Scientist: This site mixes exposed strand backbone, a cluster of arginines and hydrophobic patches, so a binder has to satisfy hydrogen bonds, charge and shape together. The target is a flowering-plant indole-3-acetic acid-amido synthetase GH3.10-like protein, or possibly one domain of it.

The target sequence is: MAGLYRYRLGDVVEVAGFHNGTPKLNFICRRKLILTVNIDKNTEKDLQLVVERGSQLLSKYRAELVDFTSCADVVHQPGHYIIYWEIKGDVEERVLGECCREMDASFVDHGYVVSRRTNSIGPLELCIVERGTFKKILDHFIGNGAALSQFKTPRCTSNHMLLTILNVCTIKRFRSTAYS

The starting 74-residue minibinder is: QLPRYEADILSKKDKGKRVRLMVLINVDDPSKILVFNLEVDKDGNIRLTRVKQPDAYIDENGDVVVDGVVYPDQ

Computed backbone of the complex, before any changes:
Amino acid sequence: MAGLYRYRLGDVVEVAGFHNGTPKLNFICRRKLILTVNIDKNTEKDLQLVVERGSQLLSKYRAELVDFTSCADVVHQPGHYIIYWEIKGDVEERVLGECCREMDASFVDHGYVVSRRTNSIGPLELCIVERGTFKKILDHFIGNGAALSQFKTPRCTSNHMLLTILNVCTIKRFRSTAYS
Amino acid sequence: QLPRYEADILSKKDKGKRVRLMVLINVDDPSKILVFNLEVDKDGNIRLTRVKQPDAYIDENGDVVVDGVVYPDQ
Repeated sequence: MAGLYRYRLGDVVEVAGFHNGTPKLNFICRRKLILTVNIDKNTEKDLQLVVERGSQLLSKYRAELVDFTSCADVVHQPGHYIIYWEIKGDVEERVLGECCREMDASFVDHGYVVSRRTNSIGPLELCIVERGTFKKILDHFIGNGAALSQFKTPRCTSNHMLLTILNVCTIKRFRSTAYS
Repeated sequence: QLPRYEADILSKKDKGKRVRLMVLINVDDPSKILVFNLEVDKDGNIRLTRVKQPDAYIDENGDVVVDGVVYPDQ
């Protein structure tokens, strides 16, 4: 679609009033997003906890996670989760592989665990994106310099344009060795 | 008591320039849609100005239509 798109922010708001045609928006909640391949169900909170566990390994190397998102690849068989990381600092590929393994092993959803054990879900994929990728995403969808304090990058997405940007900006890829 | 809306960004190119809208779609009644021009000022701040009486609706494919332009989910 050449230059036409709808980007769903996922936020629920109230309109508290108007001043000269400008709305005052109150943030209420975020629409609940779920990552799934088959019988698994992982919420944004589940993904946040998994990523927190995996990213703790970065602190030993004076590196930090800047931002992340995720998606499910259900086109290839078996389907699998993909997590995209933007990091600050230089980290050996061996360490990033360990982060990938740790995240894959940290999902506690029964559907995910059973599916990984039976290879109904394939190994977790970790994609490292170049610095500035998540800023580029916000600039693209909302506008240059945009900072809507109530809106954030979703923790999982199926938005094709967002995934295109993430994949173009990916510089390293890792597949989990957990469950093997 | 206040109505609740899901927020979406719509984007198109018009004469080589990207034009963005924010649409607020009522969560209880998707036929109730508010439309705002979305602009970024010189300091990088977001400005929303209400579009009065837009022709806005959700079509049979679930896509947002504003003033005859269909915005597909990306």

Colleague: Every structure and binding verdict here comes from computation rather than experiment. In the starting model, the binder's first strand pairs with target backbone, while its next strands reach toward a helix and nearby loops. Each candidate is one edit to the current lead, and only predicted improvements carry forward.

Scientist: Does R20W, on the binder's second strand, show enhanced affinity over the starting design?

Colleague: No, predicted affinity is diminished. The arginine hydrogen-bonds to the backbone of target H140 and rests against target I142. With tryptophan, no reliable pose emerges, perhaps because a rigid ring cannot reproduce arginine's flexible reach.

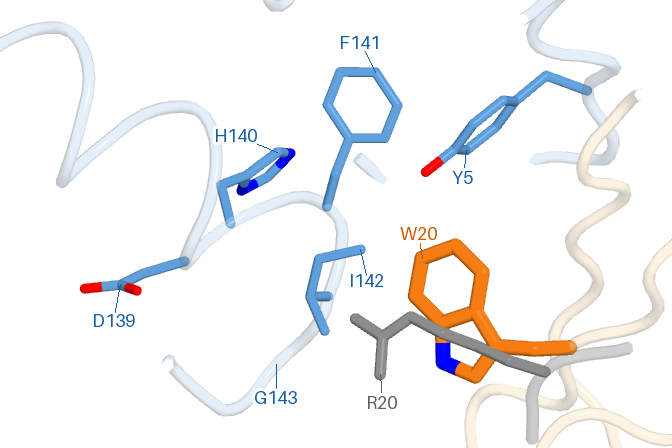
R20W near target H140 and I142, with the old side chain gray, the new one orange and target residues blue. Only one of the repeated predictions is pictured each time, with dashes for its possible hydrogen bonds; the description keeps to bonds found in a majority of the models.

Scientist: Is D8S, on the first strand, likely to strengthen binding?

Colleague: Yes, likely, and it becomes the current lead. Aspartate forms a salt bridge with target R6 and touches target R8, whereas serine hydrogen-bonds to that R6. Contacts also shift elsewhere, so why the neutral residue does better beside arginines is unclear.

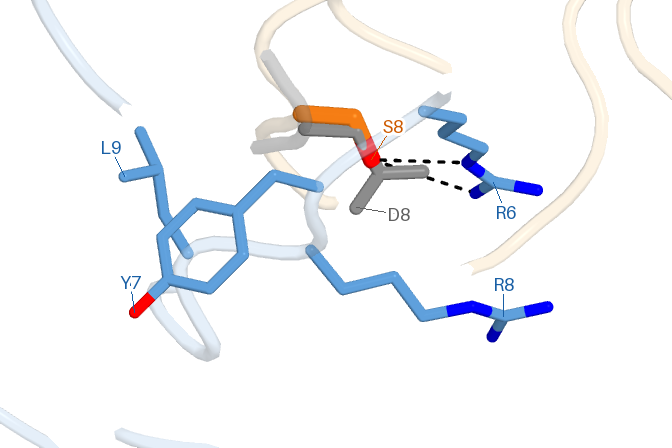
D8S beside target R6 and R8.

Scientist: How does E6W, on the same strand, compare with the current lead in affinity?

Colleague: It is predicted to fall far short. Glutamate forms salt bridges with target R8 and R31. Tryptophan puts uncharged bulk in place of their negative partner, which may be why the complex can no longer be modelled with confidence.

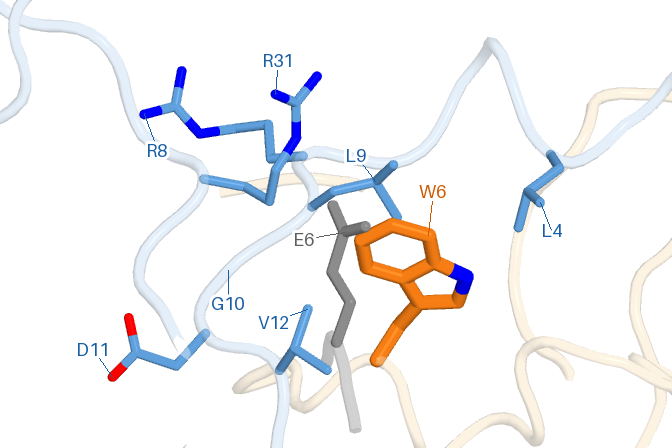
E6W with target R8 and R31.

Scientist: If V27I were made in a binder loop, would binding suffer?

Colleague: No, it is expected to hold steady, so valine stays. Valine only grazes target V12, and the longer isoleucine settles against it. That added hydrophobic contact apparently counts for little.

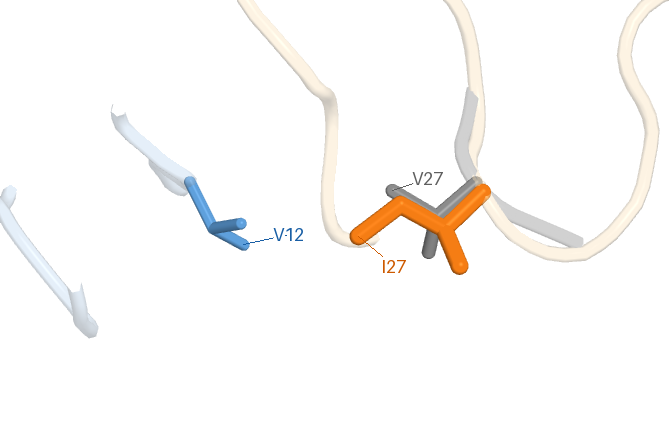
V27I next to target V12.

Scientist: Does L48W, on the fourth strand, improve binding, or is it a liability?

Colleague: It's a predicted liability. The backbone hydrogen bond to target T22 survives, but the side chain trades target P23 for target L148. Binder G44 and N45 lose hydrogen bonds, suggesting that the larger ring disturbs this strand's fit.

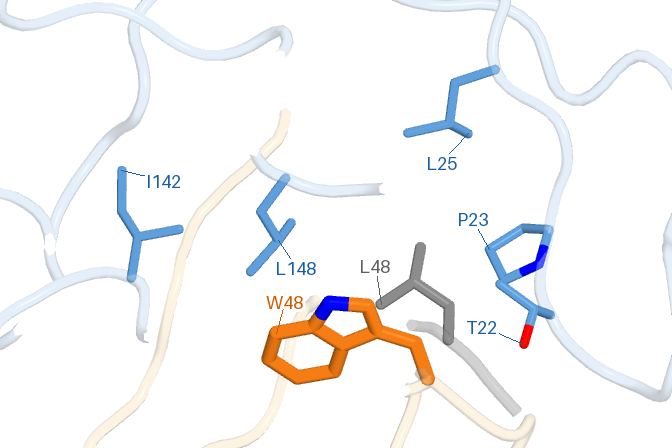
L48W among target T22, P23 and L148.

Scientist: Should S8I, back on the first strand, be considered a downgrade?

Colleague: Yes, a large predicted downgrade. Isoleucine still touches target R6 but cannot hydrogen-bond through its side chain. Since serine and aspartate both make polar contacts there, this position seems to need a polar group.

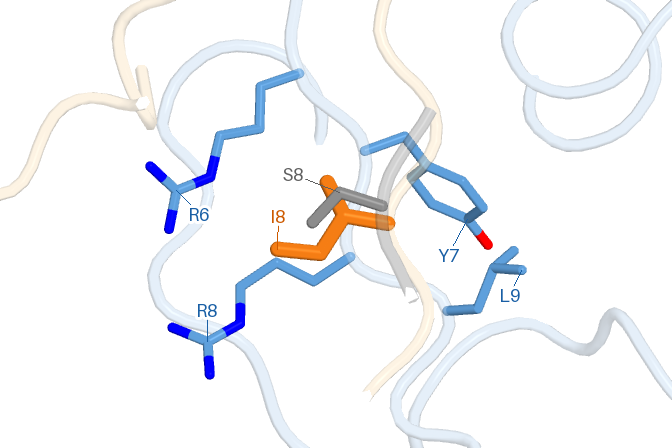
S8I beside target R6.

Scientist: Does S11E, further along that strand, enhance affinity?

Colleague: No, computed affinity is sharply diminished. Glutamate keeps serine's backbone pairing and contact with target Y5, and even adds a hydrogen bond to it. However, binder R20 loses contact with target I142 and G143, so a longer, charged side chain may unsettle its neighbors.

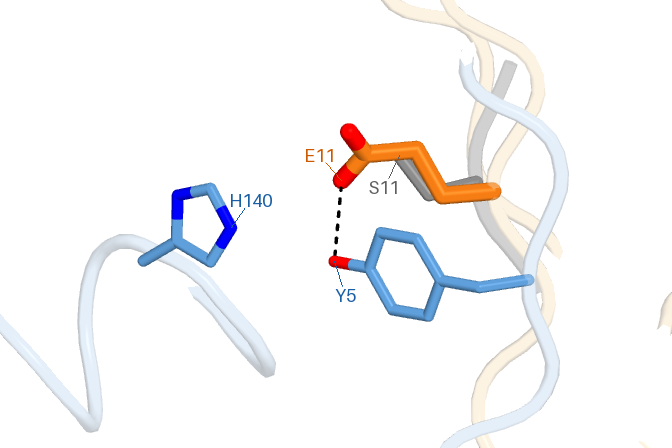
S11E with target Y5 and H140.

Scientist: Is L38F, on the third strand, likely to strengthen binding?

Colleague: Yes, likely, and it joins D8S in the current lead. Leucine scarcely reaches target I142, while phenylalanine lies against both I142 and F151 of the target. The ring plausibly fills a hydrophobic gap, outweighing hydrogen bonds lost at binder G44 and N45.

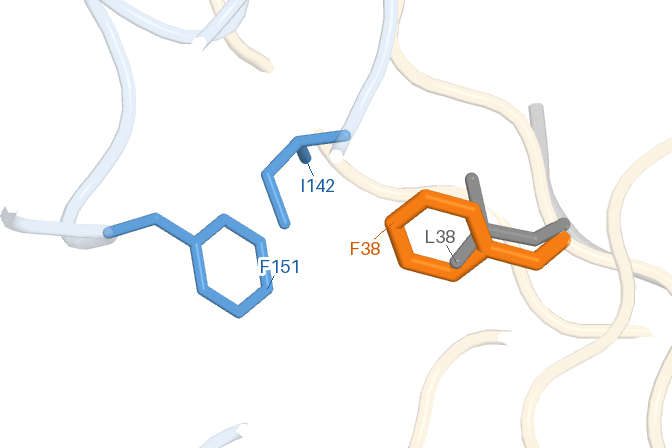
L38F with target I142 and F151.

Scientist: How does R20H, on the second strand, compare in affinity?

Colleague: It falls far short in the prediction. In the current lead, arginine hydrogen-bonds to the backbone of target D139, H140 and I142, at the end of a helix. Histidine, like tryptophan, yields no dependable pose. Probably neither ring replaces a long, positive side chain that donates hydrogen bonds to backbone carbonyls.

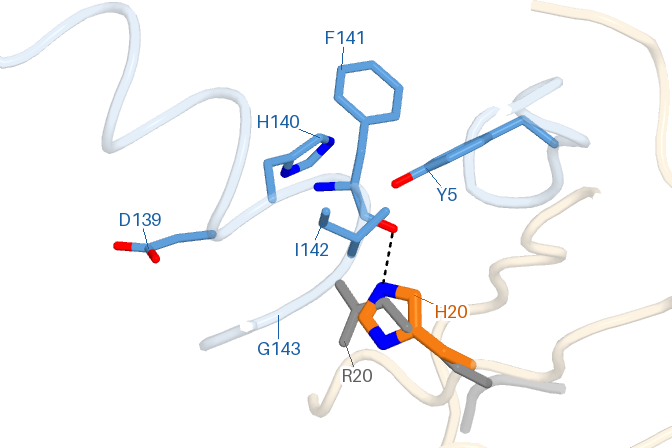
R20H near target D139, H140 and I142.

Scientist: If L10V were made on the first strand, would binding suffer?

Colleague: Yes, binding is expected to suffer. Both side chains touch target R6, but binder E6 loses its salt bridge with target R8. The shorter valine may support this arginine-rich stretch less well.

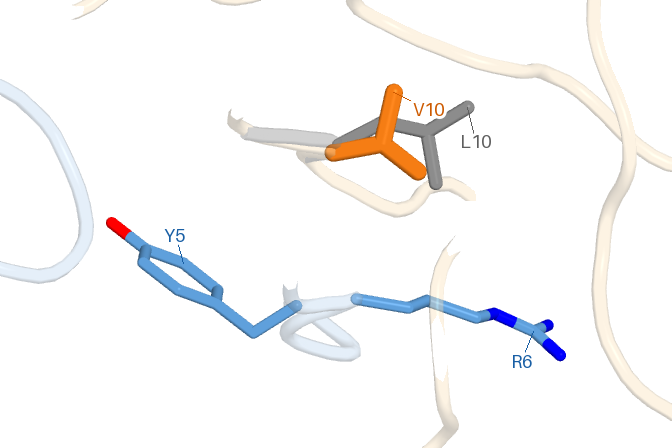
L10V with target Y5 and R6.

Scientist: Does K12L, on that same strand, help binding, or is it a liability?

Colleague: It's a liability in the model. Lysine and leucine both rest on target L4, and nothing else visibly changes, so the contacts don't explain the loss.

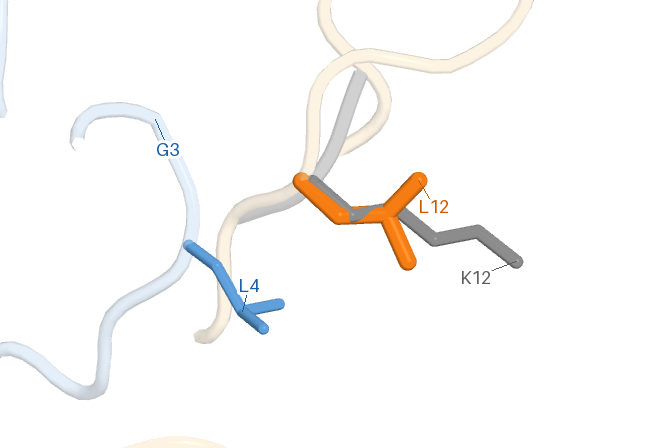
K12L near target G3 and L4.

Scientist: Would Y71L, on the seventh strand, count as a downgrade?

Colleague: Yes, it is predicted to be a severe one. Tyrosine covers target L4 and Y5, and with leucine the binder's placement becomes uncertain. The broad aromatic face may be what holds this end against the target.

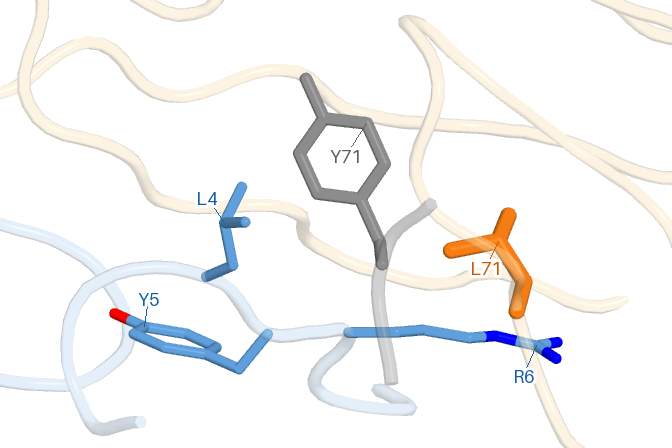
Y71L laid onto the earlier design's pose, with target L4 and Y5.

Scientist: Does P72W, in the binder's terminal loop, show enhanced affinity?

Colleague: No, predicted affinity is greatly diminished. Proline nestles against target L4 while its backbone hydrogen-bonds to that of target R6. Tryptophan gives no trustworthy pose, possibly because it adds bulk and removes the rigidity that positions this backbone.

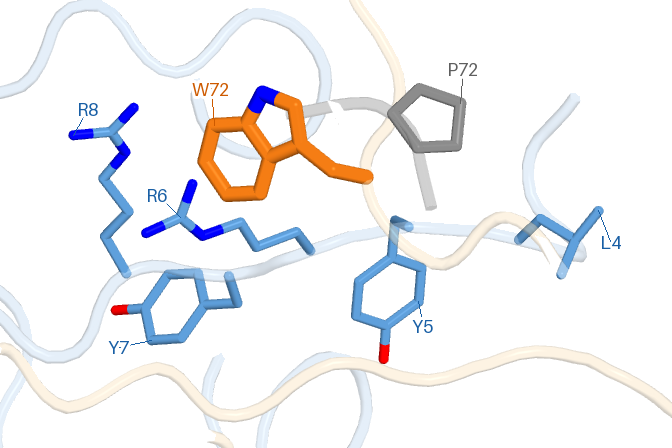
P72W laid onto the earlier design's pose, with target L4 and R6.

Scientist: Is F36S, on the third strand, likely to strengthen binding?

Colleague: No, it probably weakens it greatly. Phenylalanine sits against target F18 and P23, whereas serine makes no consistent contact. Binder L24 also loses target V13, and binder L48 loses its hydrogen bond to target T22, suggesting that the ring anchors a wider patch.

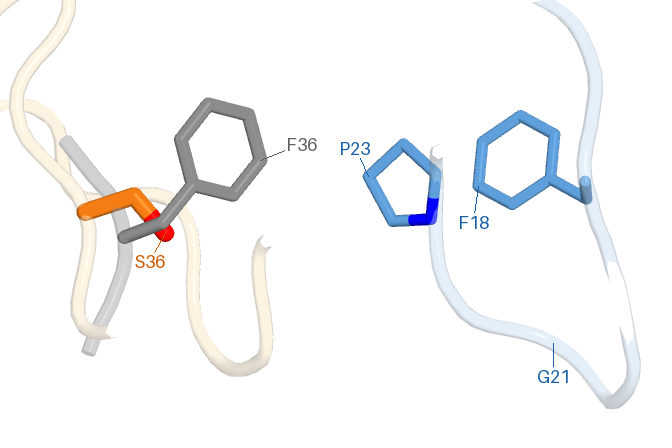
F36S near target F18 and P23.

Scientist: How does the affinity of I9L, on the first strand, compare with the current lead's?

Colleague: It is computed to fall far short. Both isomers pair with the backbone of target Y7 and touch target L9, but binder R20 loses hydrogen bonds to target D139 and I142. Isoleucine's beta-branching may hold the strand in better shape, though the local contacts leave such a large drop unexplained.

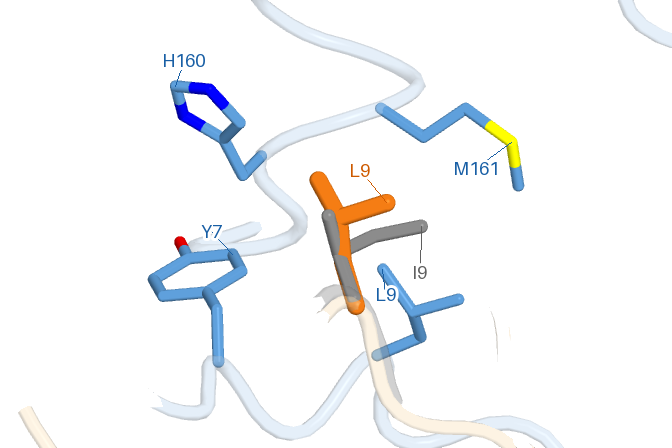
I9L with target Y7 and L9, the old binder laid onto the new pose.

Scientist: If S11W were made on that strand, would binding suffer?

Colleague: Yes, predicted binding would suffer heavily. Tryptophan keeps serine's contacts with target Y5 and also reaches target H140 and F141. Meanwhile, binder R20 loses its hydrogen bonds to target D139 and H140. As with glutamate, a large side chain here seems to crowd that arginine.

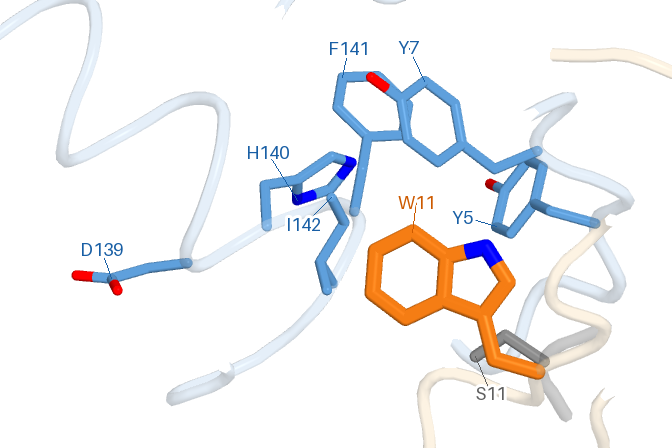
S11W among target Y5, H140 and F141.

Scientist: Does R50L, on the fourth strand, improve binding, or is it a liability?

Colleague: It's an expected liability. Leucine preserves the contact with target F18 and the backbone pairing with target G21. Binder R20 loses its hydrogen bond to target I142, but that distant change offers no clear explanation.

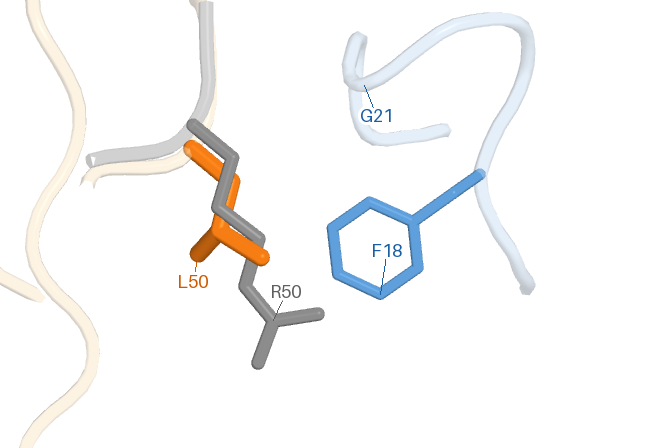
R50L with target F18 and G21.

Scientist: Should S11T, on the first strand, be considered a downgrade?

Colleague: No, it's a predicted upgrade and becomes the current lead. Threonine retains serine's contacts with target Y5. Binder K13 now touches target G3, and binder R18 exchanges its hydrogen bond to that glycine for bonds to target Y5 and H140. Threonine's beta-branching may steady the strand without the bulk of glutamate or tryptophan.

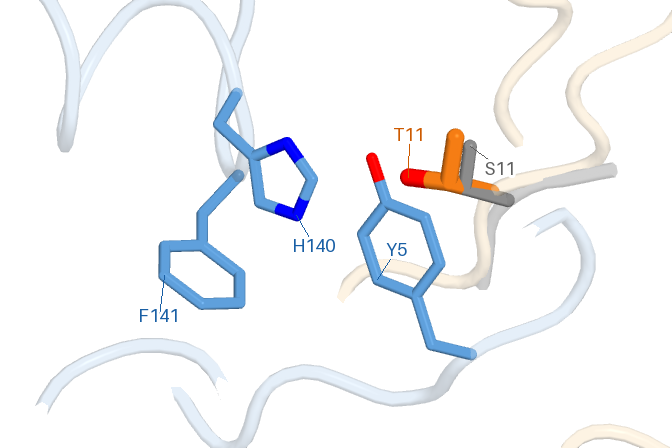
S11T with target Y5, H140 and F141.

Scientist: Which design comes out best overall?

Colleague: The one carrying D8S, S11T and L38F. It is predicted to bind far better than the start, with a confidently modelled interface.

Its sequence is: QLPRYEASILTKKDKGKRVRLMVLINVDDPSKILVFNFEVDKDGNIRLTRVKQPDAYIDENGDVVVDGVVYPDQ

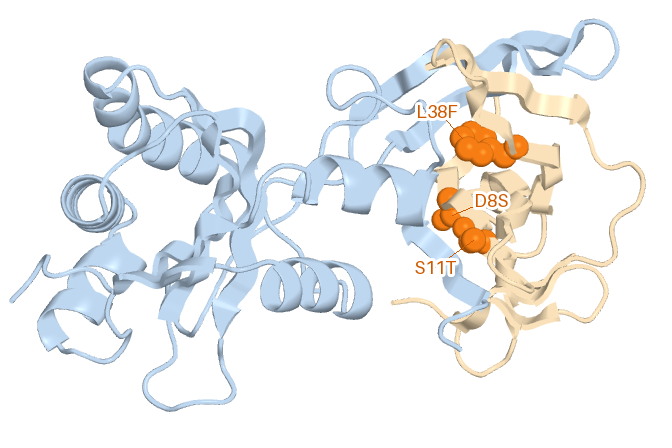
The whole final complex, with the target pale blue, the binder pale orange and the side chains changed by D8S, S11T and L38F as orange spheres.

Scientist: So what does this target want from a binder?

Colleague: The predictions favor a first strand that pairs with the target's backbone through binder positions 5, 7, 9 and 11. Along it, they favor glutamate at 6 for target R8 and R31, a small polar residue at 8 for target R6, isoleucine at 9, leucine at 10, lysine at 12 and threonine at 11. Binder R20 is favored for hydrogen-bonding to the helix end around target H140.

Around that polar core, they favor aromatic rings on hydrophobic surfaces: binder F36 on target F18 and P23, binder F38 on target I142, and binder Y71 on target L4 and Y5. Binder L48, R50 and P72 are preferred over the replacements tried.

The predictions argue against tryptophan at binder positions 6, 11, 20, 48 and 72, glutamate at 11, isoleucine at 8, and shrinking the rings at 36 or 71. Above all, they disfavor gaining a local contact at the cost of binder R20's hold on the helix.